Q: The target is a UPF0033 domain-containing protein from Bacteroidales: MITVDTCGTTAYSPLIPAIKAICEAPFGETLEIIMNHADAFQDLKEYLSEQSIGFREIYDGEQMTLQFTINEKF

The starting binder is a nanobody: EVQLVESGGGLVQPGGSLRLSCAASGFTISSHTMSWVRQAPGKGLEWIGRIRKSGRLRYNPSLQSLVTISRDNSKNTLYLQMNSLRAEDTATYYCARGFFWFLPDTYWGQGTTVTVSS

The two are predicted to dock like this:
């Protein structure tokens, strides 16, 4: 499982490392994306839905995590 | 063929306002996410904001008090209203089509240049 913690990034840019990790991940790899900005988290969920990728949402205070598996190459 | 043509750039004094246009062809603008992105001379790309298919807006927090994005679906045109312009807003302004502006499949216009100078 590859973990990407975006909480140290600027308010807008957490999507860049998240999407980079998704594009670079091997087929069959499980990813965990940790975010602390609700707008970016919503955008990432919408992105995964557009790609037909199922995901688990985990909430812990201000931290929001998506877990999912790359089933096809992009 | 998909094309995006920005216009409305030019020279403006500090404190002034400007509205940029992005005329789209080859697709229906209301069926895609559209963004405005700028590049100051010698700098990297800076995202300004985007409008989703639904009309839902999001802005770069550092710019949101200065800019407004809108679209006119009947004219297939995206707009960027900019107010209280400063010298640091001097840049080439691009419109872009794509879910995220930084993706490799994003379509870009050629840009329109805004110069803010006394």
């Amino acid at each position: 499982m590859i973990t990407v913690d975006t909480c140290g990034t600027t308010a807008y840019s957490p999507l860049i490392p998240a999407i980079k990790a998704i594009c670079e991940a091997p087929f069959g790899e499980t990813l965990e994306i940790i975010m602390n900005h609700a707008d970016a988290f919503q955008d990432l969920k919408e992105y995964l839905s557009e790609q037909s990728i199922g995901f688990r949402e985990i909430y812990d205070g201000e931290q929001m995590t998506l877990q999912f598996t790359i089933n096809e190459k992009f | 063929e998909v094309q995006l043509v920005e216009s409305g750039g030019g020279l403006v004094q500090p404190g002034g306002s400007l509205r940029l246009s992005c005329a789209a062809s080859g697709f229906t603008i209301s069926s895609h996410t559209m963004s405005w992105v700028r590049q100051a001379p010698g700098k990297g790309l800076e995202w300004i904001g985007r409008i989703r298919k639904s009309g839902r807006l999001r802005y770069n927090p550092s710019l949101q008090s200065l800019v407004t994005i809108s679209r006119d679906n009947s004219k297939n045109t995206l707009y960027l209203q900019m107010n209280s312009l400063r010298a640091e807003d001097t840049a080439t302004y691009y419109c872009a089509r794509g879910f995220f502006w930084f993706l490799p499949d994003t379509y870009w216009g050629q840009g329109t240049t805004v110069t803010v100078s006394s």

How does it sit on the target?

A: Every structure and effect here is computed, with outcomes taken from a model's assessment of the interface and nothing measured. Numbering runs sequentially along each chain, without an antibody scheme.

In the binder's CDR2 loop, Arg50, Arg52, Arg56 and Arg58 form salt bridges to an acidic helical stretch: target Asp39, Asp43 and Glu46. In CDR3, Phe99 rests against target Glu46, Tyr47 and Glu50, while Phe100 and Phe102 cover a hydrophobic patch around target Leu15, Ile16 and Ile19.

Q: What happens to the binder with isoleucine in place of Arg56, tyrosine in place of Phe102 and glycine in place of Leu103?

A: Arg56 pairs with target Glu46, Phe102 covers the hydrophobic patch, and Leu103 grazes target Ile19 and Tyr47. Predicted affinity decreases. No reliable pose emerges, though losing a salt bridge and some nonpolar surface may contribute.

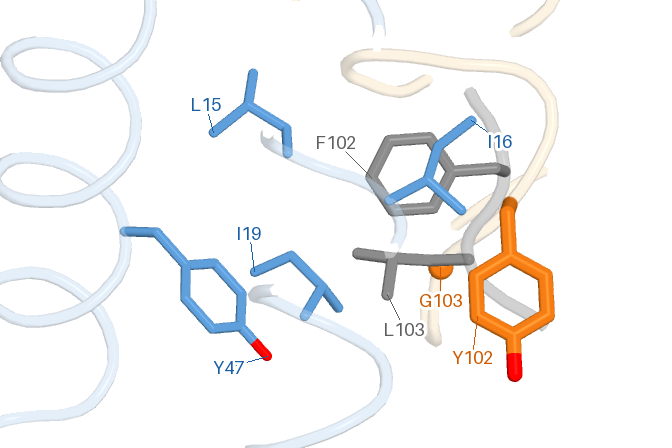
Tyrosine in place of Phe102 and glycine in place of Leu103, overlaid on the starting pose near target Leu15, Ile16 and Ile19, with old side chains gray, new ones orange and target residues blue. Dashes in these pictures mark polar contacts in a single prediction; only those that persist from model to model count as bonds in the text.

Q: And tryptophan in place of Arg52, leucine in place of Phe99 and isoleucine in place of Phe102?

A: Arg52 bridges to target Asp43 and Glu46, Phe99 lies by target Tyr47, and Phe102 covers the patch. The calculation disfavors this variant, so the starting design remains the current lead. Its placement is uncertain; the smaller aliphatic side chains may fill less space than the rings.

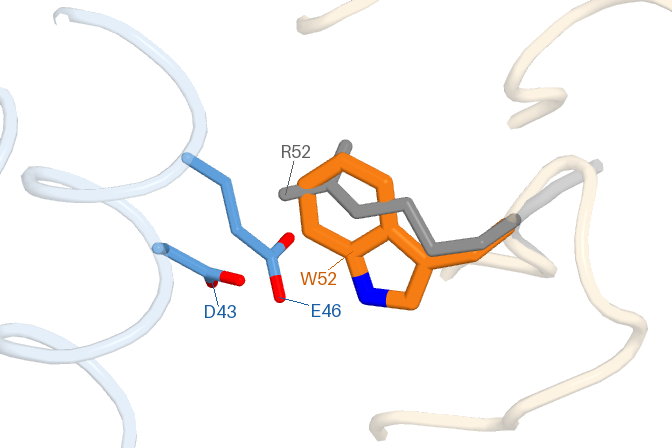
Tryptophan in place of Arg52, overlaid on the starting pose near target Asp43 and Glu46.

Q: What about threonine in place of Arg50, tyrosine in place of Trp101 and tryptophan in place of Leu103?

A: Arg50 pairs with target Asp43, Trp101 has no consistent partner, and Leu103 skims target Ile19 and Tyr47. Predicted affinity decreases here too. Without a dependable pose, the cause is unclear.

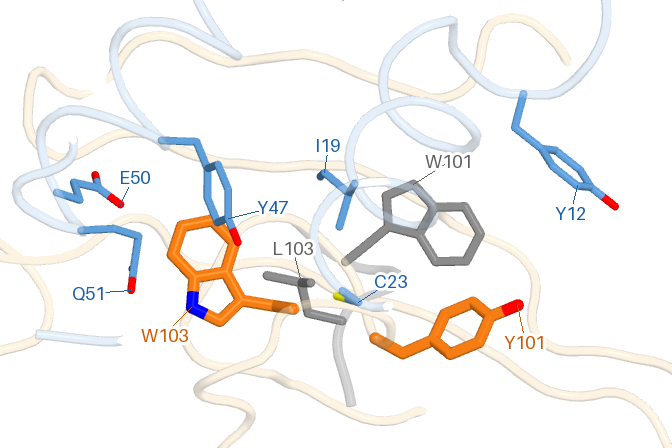
Tryptophan in place of Leu103 and tyrosine in place of Trp101, with target Tyr12, Ile19 and Tyr47.

Q: How does threonine in place of Arg52 fare with tryptophan in place of Phe99?

A: Arg52 bridges to target Asp43 and Glu46, and Phe99 meets target Glu46, Tyr47 and Glu50. The pair is favored by the calculation and becomes the current lead. Thr52 hydrogen-bonds to target Glu46. Trp99 keeps the old ring's partners, reaches target Asp43 and hydrogen-bonds to target Glu50. Binder Thr33 and Ser54 gain hydrogen bonds to target Glu50 and Glu46 respectively, although Phe100 and Phe102 lose some packing. Short hydroxyl side chains and an indole NH plausibly suit these glutamates.

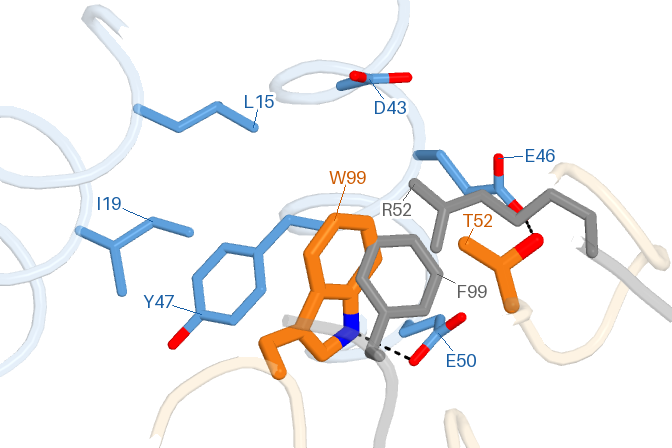
Tryptophan in place of Phe99 and threonine in place of Arg52, with target Glu46, Tyr47 and Glu50.

Q: What follows from proline in place of Arg50, phenylalanine in place of Arg58 and arginine in place of Trp101?

A: Both arginines pair with target Asp43, Arg58 also with target Asp39, and Trp101 brushes target Tyr12 and Ile16. Predicted affinity decreases sharply. The pose is unresolved, but two lost charge partners and a proline-strained strand are possible causes.

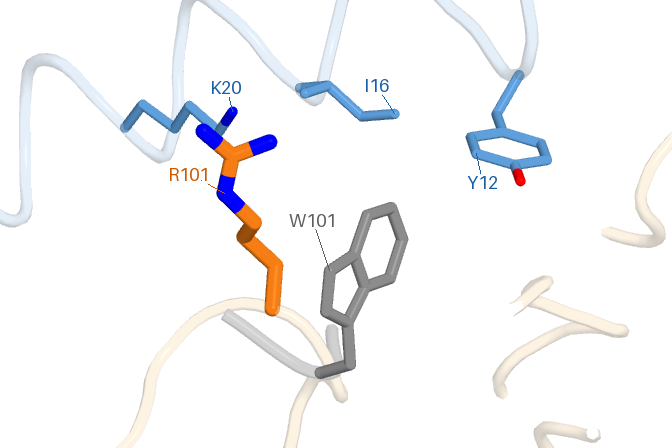
Arginine in place of Trp101, overlaid on the earlier pose near target Tyr12, Ile16 and Lys20.

Q: And valine in place of Thr33 with lysine in place of Arg56?

A: Thr33 hydrogen-bonds to target Glu50, while Arg56 touches target Gln42 and bridges to Asp43 and Glu46. Predicted affinity is essentially unchanged, and the current lead stays. Lysine keeps both salt bridges, perhaps cushioning the loss of hydrogen bonds from binder positions 33, 52 and 54.

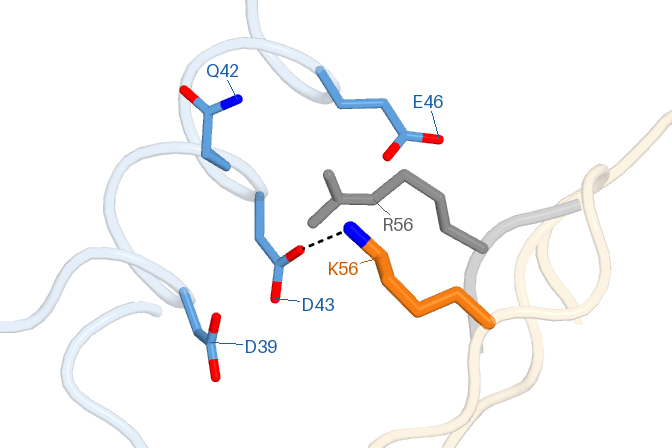
Lysine in place of Arg56, with target Gln42, Asp43 and Glu46.

Q: What about glutamate in place of Phe102 and leucine in place of Pro104?

A: Phe102 now lies against target Ile16, Ile19 and Lys20, and Pro104 against target Cys23. The variant is strongly disfavored by the calculation. It has no settled pose; a carboxylate probably suits the isoleucines poorly, and removing proline may loosen the loop.

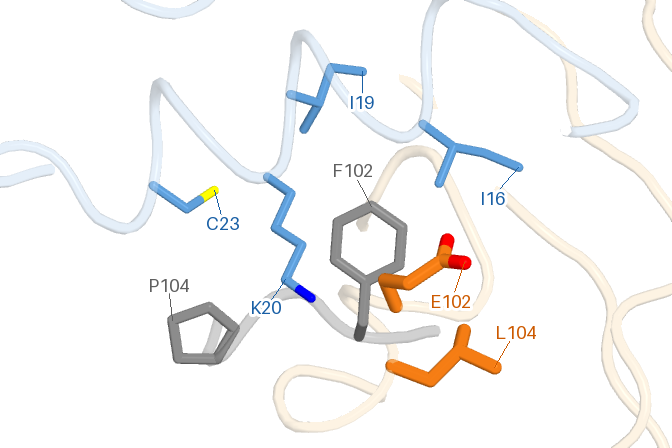
Glutamate in place of Phe102 and leucine in place of Pro104, with target Ile16, Ile19, Lys20 and Cys23.

Q: And valine in place of Thr33, isoleucine in place of Arg50 and proline in place of Arg56?

A: The original residues supply polar contacts to target Glu50, Asp43 and Glu46. There is a large decrease in predicted affinity. No trustworthy pose results, but three nonpolar replacements could leave those acids short of partners.

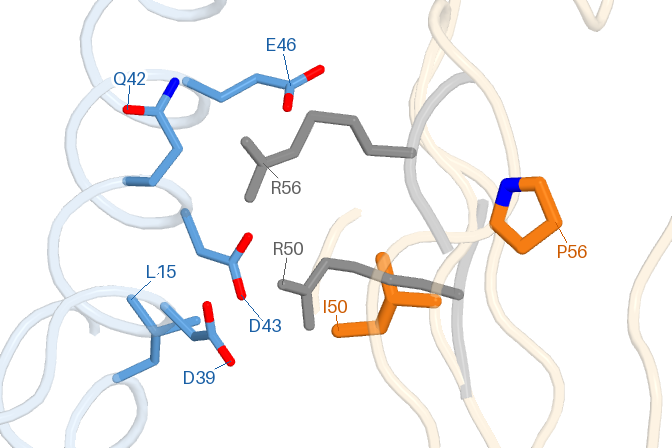
Proline in place of Arg56 and isoleucine in place of Arg50, overlaid on the earlier pose near target Asp43 and Glu46.

Q: What of lysine in place of His32, glutamine in place of Arg50 and threonine in place of Arg56?

A: His32 has no regular partner; both arginines bridge to target Asp43, and Arg56 also to target Glu46. Predicted affinity increases, making this the current lead. Lys32 only grazes target Glu50, Thr56 grazes target Asp43, and Gln50 makes no lasting contact. Binder Arg58 also loses its bridge to target Asp39. These contacts do not explain the gain, but they suggest that several salt bridges are dispensable.

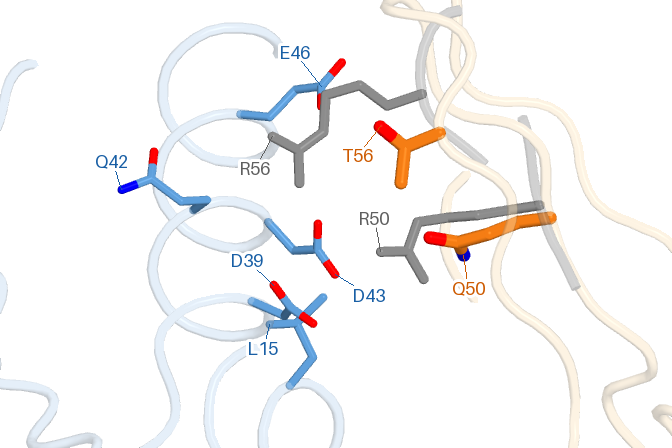
Threonine in place of Arg56 and glutamine in place of Arg50, with target Asp39, Asp43 and Glu46.

Q: What happens with arginine in place of Gln50, serine in place of Thr52 and phenylalanine in place of Trp99?

A: Gln50 is unengaged, Thr52 bonds to and rests on target Glu46, and Trp99 spans target Leu15, Asp43, Glu46 and Tyr47 while bonding to Glu50. The calculation heavily disfavors the variant. Arg50 regains target Asp43 and Ser52 keeps its hydrogen bond, but Phe99 cannot bond to target Glu50, and framework contacts with target Tyr12 disappear. Losing the indole and threonine's packing may outweigh the restored bridge.

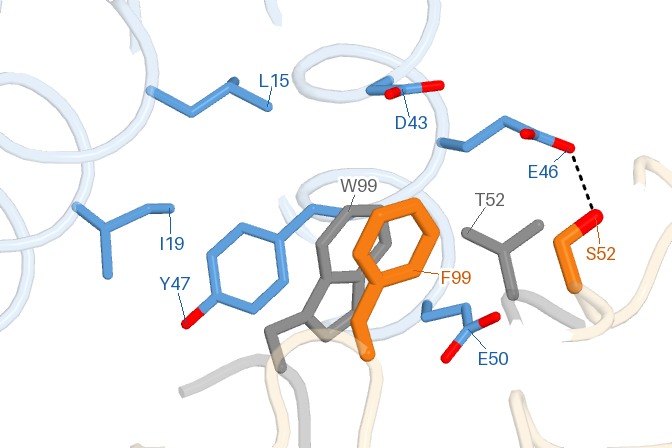
Phenylalanine in place of Trp99 and serine in place of Thr52, with target Glu46, Tyr47 and Glu50.

Q: And histidine in place of Lys32, lysine in place of Ser54 and glutamine in place of Arg58?

A: Lys32 skims target Glu50, Ser54 bonds to target Glu46 through both backbone and side chain, and Arg58 touches target Asp39 and bridges to Asp43. Predicted affinity decreases greatly. Lys54 lies against the glutamate with only the backbone bond, Gln58 offers the target's Asp43 a neutral hydrogen bond, and His32 is unengaged. The missing hydroxyl and charge pair are plausible causes.

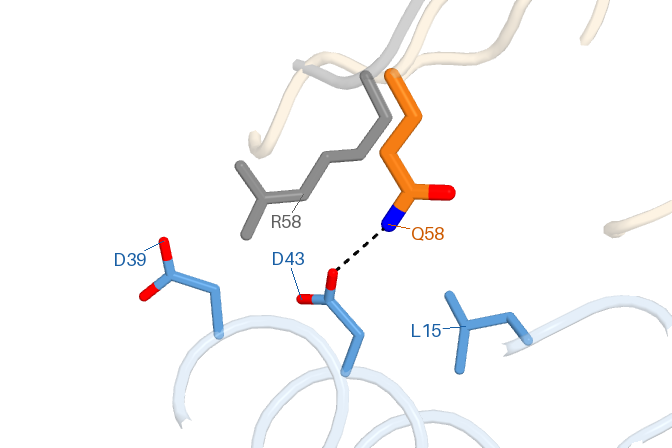
Glutamine in place of Arg58, with target Leu15, Asp39 and Asp43.

Q: How about asparagine in place of Lys32, glycine in place of Ser54 and phenylalanine in place of Trp99?

A: Lys32 brushes target Glu50, while Ser54 and Trp99 hydrogen-bond to target Glu46 and Glu50. This combination is strongly disfavored by the calculation. Its pose is uncertain, though removing two side-chain donors could account for the result.

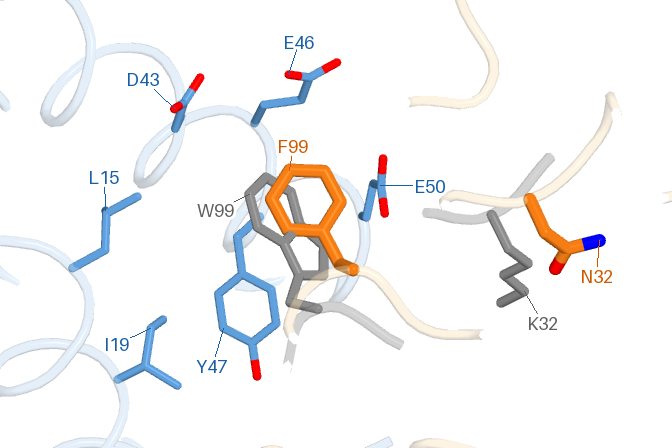
Phenylalanine in place of Trp99 and asparagine in place of Lys32, with target Glu46, Tyr47 and Glu50.

Q: What about aspartate in place of Ser31, tyrosine in place of Leu103 and glycine in place of Asp105?

A: Ser31 and Asp105 lightly touch target Glu50 and Gln51 respectively, and Leu103 rests on target Ile19 and Cys23. Predicted affinity decreases steeply. Tyr103 keeps leucine's partners, but Asp31 and Gly105 are unengaged, and Phe102 loses target Ile19. Tyrosine may crowd its neighbor, or Asp31 may repel target Glu50.

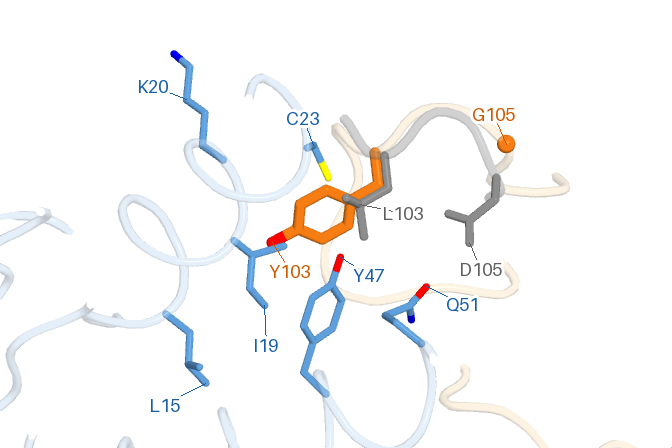
Tyrosine in place of Leu103 and glycine in place of Asp105, with target Ile19, Cys23 and Gln51.

Q: And tyrosine in place of both Arg58 and Phe102?

A: Arg58 engages target Asp39 and Asp43, and Phe102 covers target Ile16, Ile19 and Lys20. The calculation disfavors this by a wide margin. No reliable pose is available; losing the salt bridge or bringing a hydroxyl onto the nonpolar patch could be responsible.

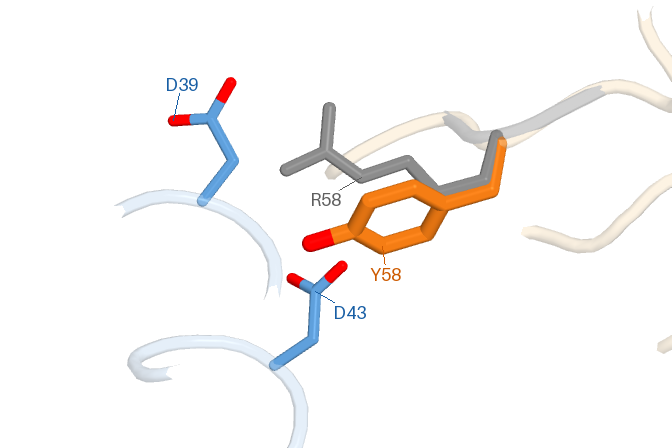
Tyrosine in place of Arg58, overlaid on the earlier pose near target Asp39 and Asp43.

Q: What comes of tyrosine in place of Phe100 and aspartate in place of Leu103?

A: Phe100 covers target Leu15, Ile16 and Ile19, and Leu103 meets target Ile19 and Cys23. Predicted affinity increases, and this variant becomes the current lead. Tyr100 retains the ring's partners, Asp103 keeps only target Cys23, and binder Lys53 gains a backbone hydrogen bond to target Glu46. That bond may help, but the local contacts offer no clear explanation.

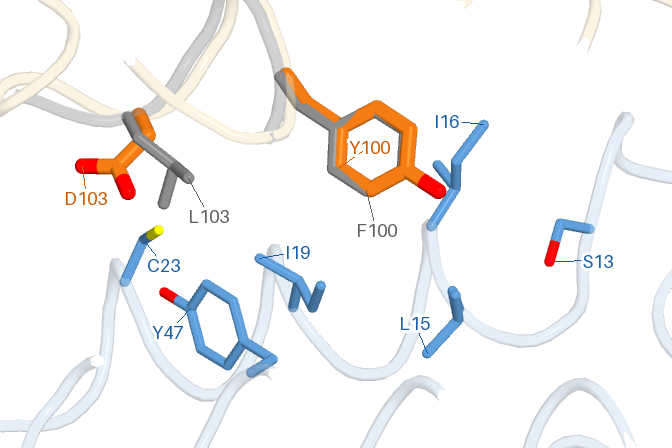
Tyrosine in place of Phe100 and aspartate in place of Leu103, with target Leu15, Ile16, Ile19 and Cys23.

Q: And tyrosine in place of Ser54, with glycine in place of both Phe102 and Asp105?

A: Ser54 bonds to target Glu46, Phe102 spans target Ile16, Ile19, Lys20 and Cys23, and Asp105 has no stable partner. A large decrease in predicted affinity follows. The pose is unresolved, but removing the ring probably uncovers the patch, and the glycines may slacken CDR3.

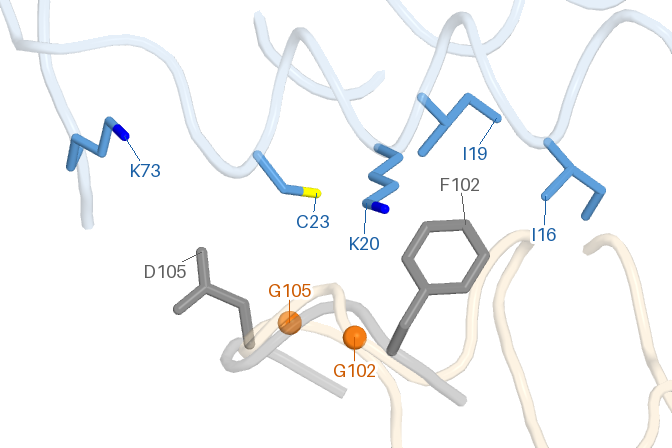
Glycine in place of Phe102 and Asp105, with target Ile16, Ile19, Lys20 and Cys23.

Q: What about arginine in place of Gln50, glutamate in place of Trp101 and asparagine in place of Asp105?

A: Of these, only Trp101 touches the target, faintly, at Ile16. The variant is favored by the calculation and becomes the current lead. Arg50 bridges to target Asp43 and Trp99 reaches target Ile19, while Glu101 and Asn105 stay unengaged and binder Lys53 loses its backbone bond. The restored bridge may help when Thr52 and Trp99 are retained, though no substitution is isolated.

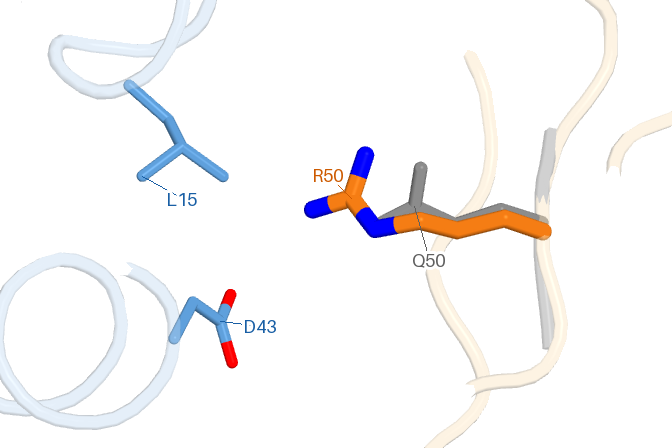
Arginine in place of Gln50, with target Leu15 and Asp43.

Q: Which design comes out best overall?

A: That last variant, whose predicted affinity is far above the start's and whose interface is confidently modelled: EVQLVESGGGLVQPGGSLRLSCAASGFTISSKTMSWVRQAPGKGLEWIGRITKSGTLRYNPSLQSLVTISRDNSKNTLYLQMNSLRAEDTATYYCARGWYEFDPNTYWGQGTTVTVSS

It carries Lys32, Thr52, Thr56, Trp99, Tyr100, Glu101, Asp103 and Asn105, with the original Arg50 restored.

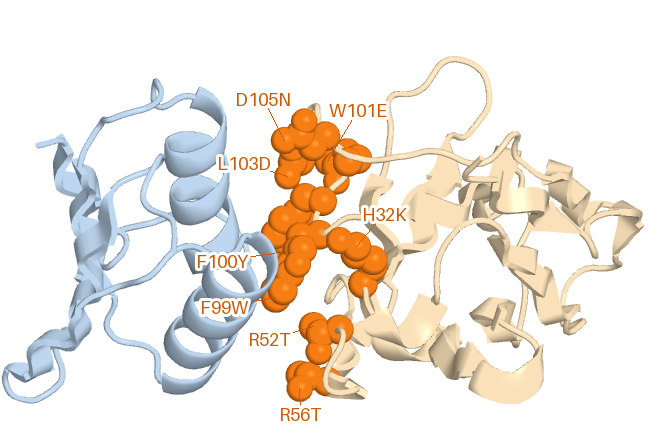
The final complex, with the target pale blue, the binder pale orange and side chains that differ from the start as orange spheres.

Q: What does this target want from a binder?

A: The predictions favor aromatic rings over the hydrophobic patch: binder Tyr100 on target Leu15, Ile16 and Ile19, and binder Phe102 on target Ile16, Ile19 and Lys20. Binder Trp99 links that patch to the acidic helix, lying against target Tyr47 and hydrogen-bonding to target Glu50.

Along the acidic helix, they favor well-placed donors over simply having more arginines. Binder Arg50 and Arg58 pair with target Asp43, the small hydroxyl residues Thr52 and Ser54 bond to target Glu46, and Thr33 bonds to target Glu50. At the edges, binder Asp103 and Pro104 meet target Cys23, and framework Trp47 and Pro61 meet target Tyr12. Binder positions 56, 101 and 103 appear more accommodating.

The calculation disfavors every variant that replaces binder Phe102, Arg58 or Ser54, returns Trp99 to phenylalanine, or puts proline into CDR2. Those are the changes to avoid, with the caution that each comes alongside other substitutions.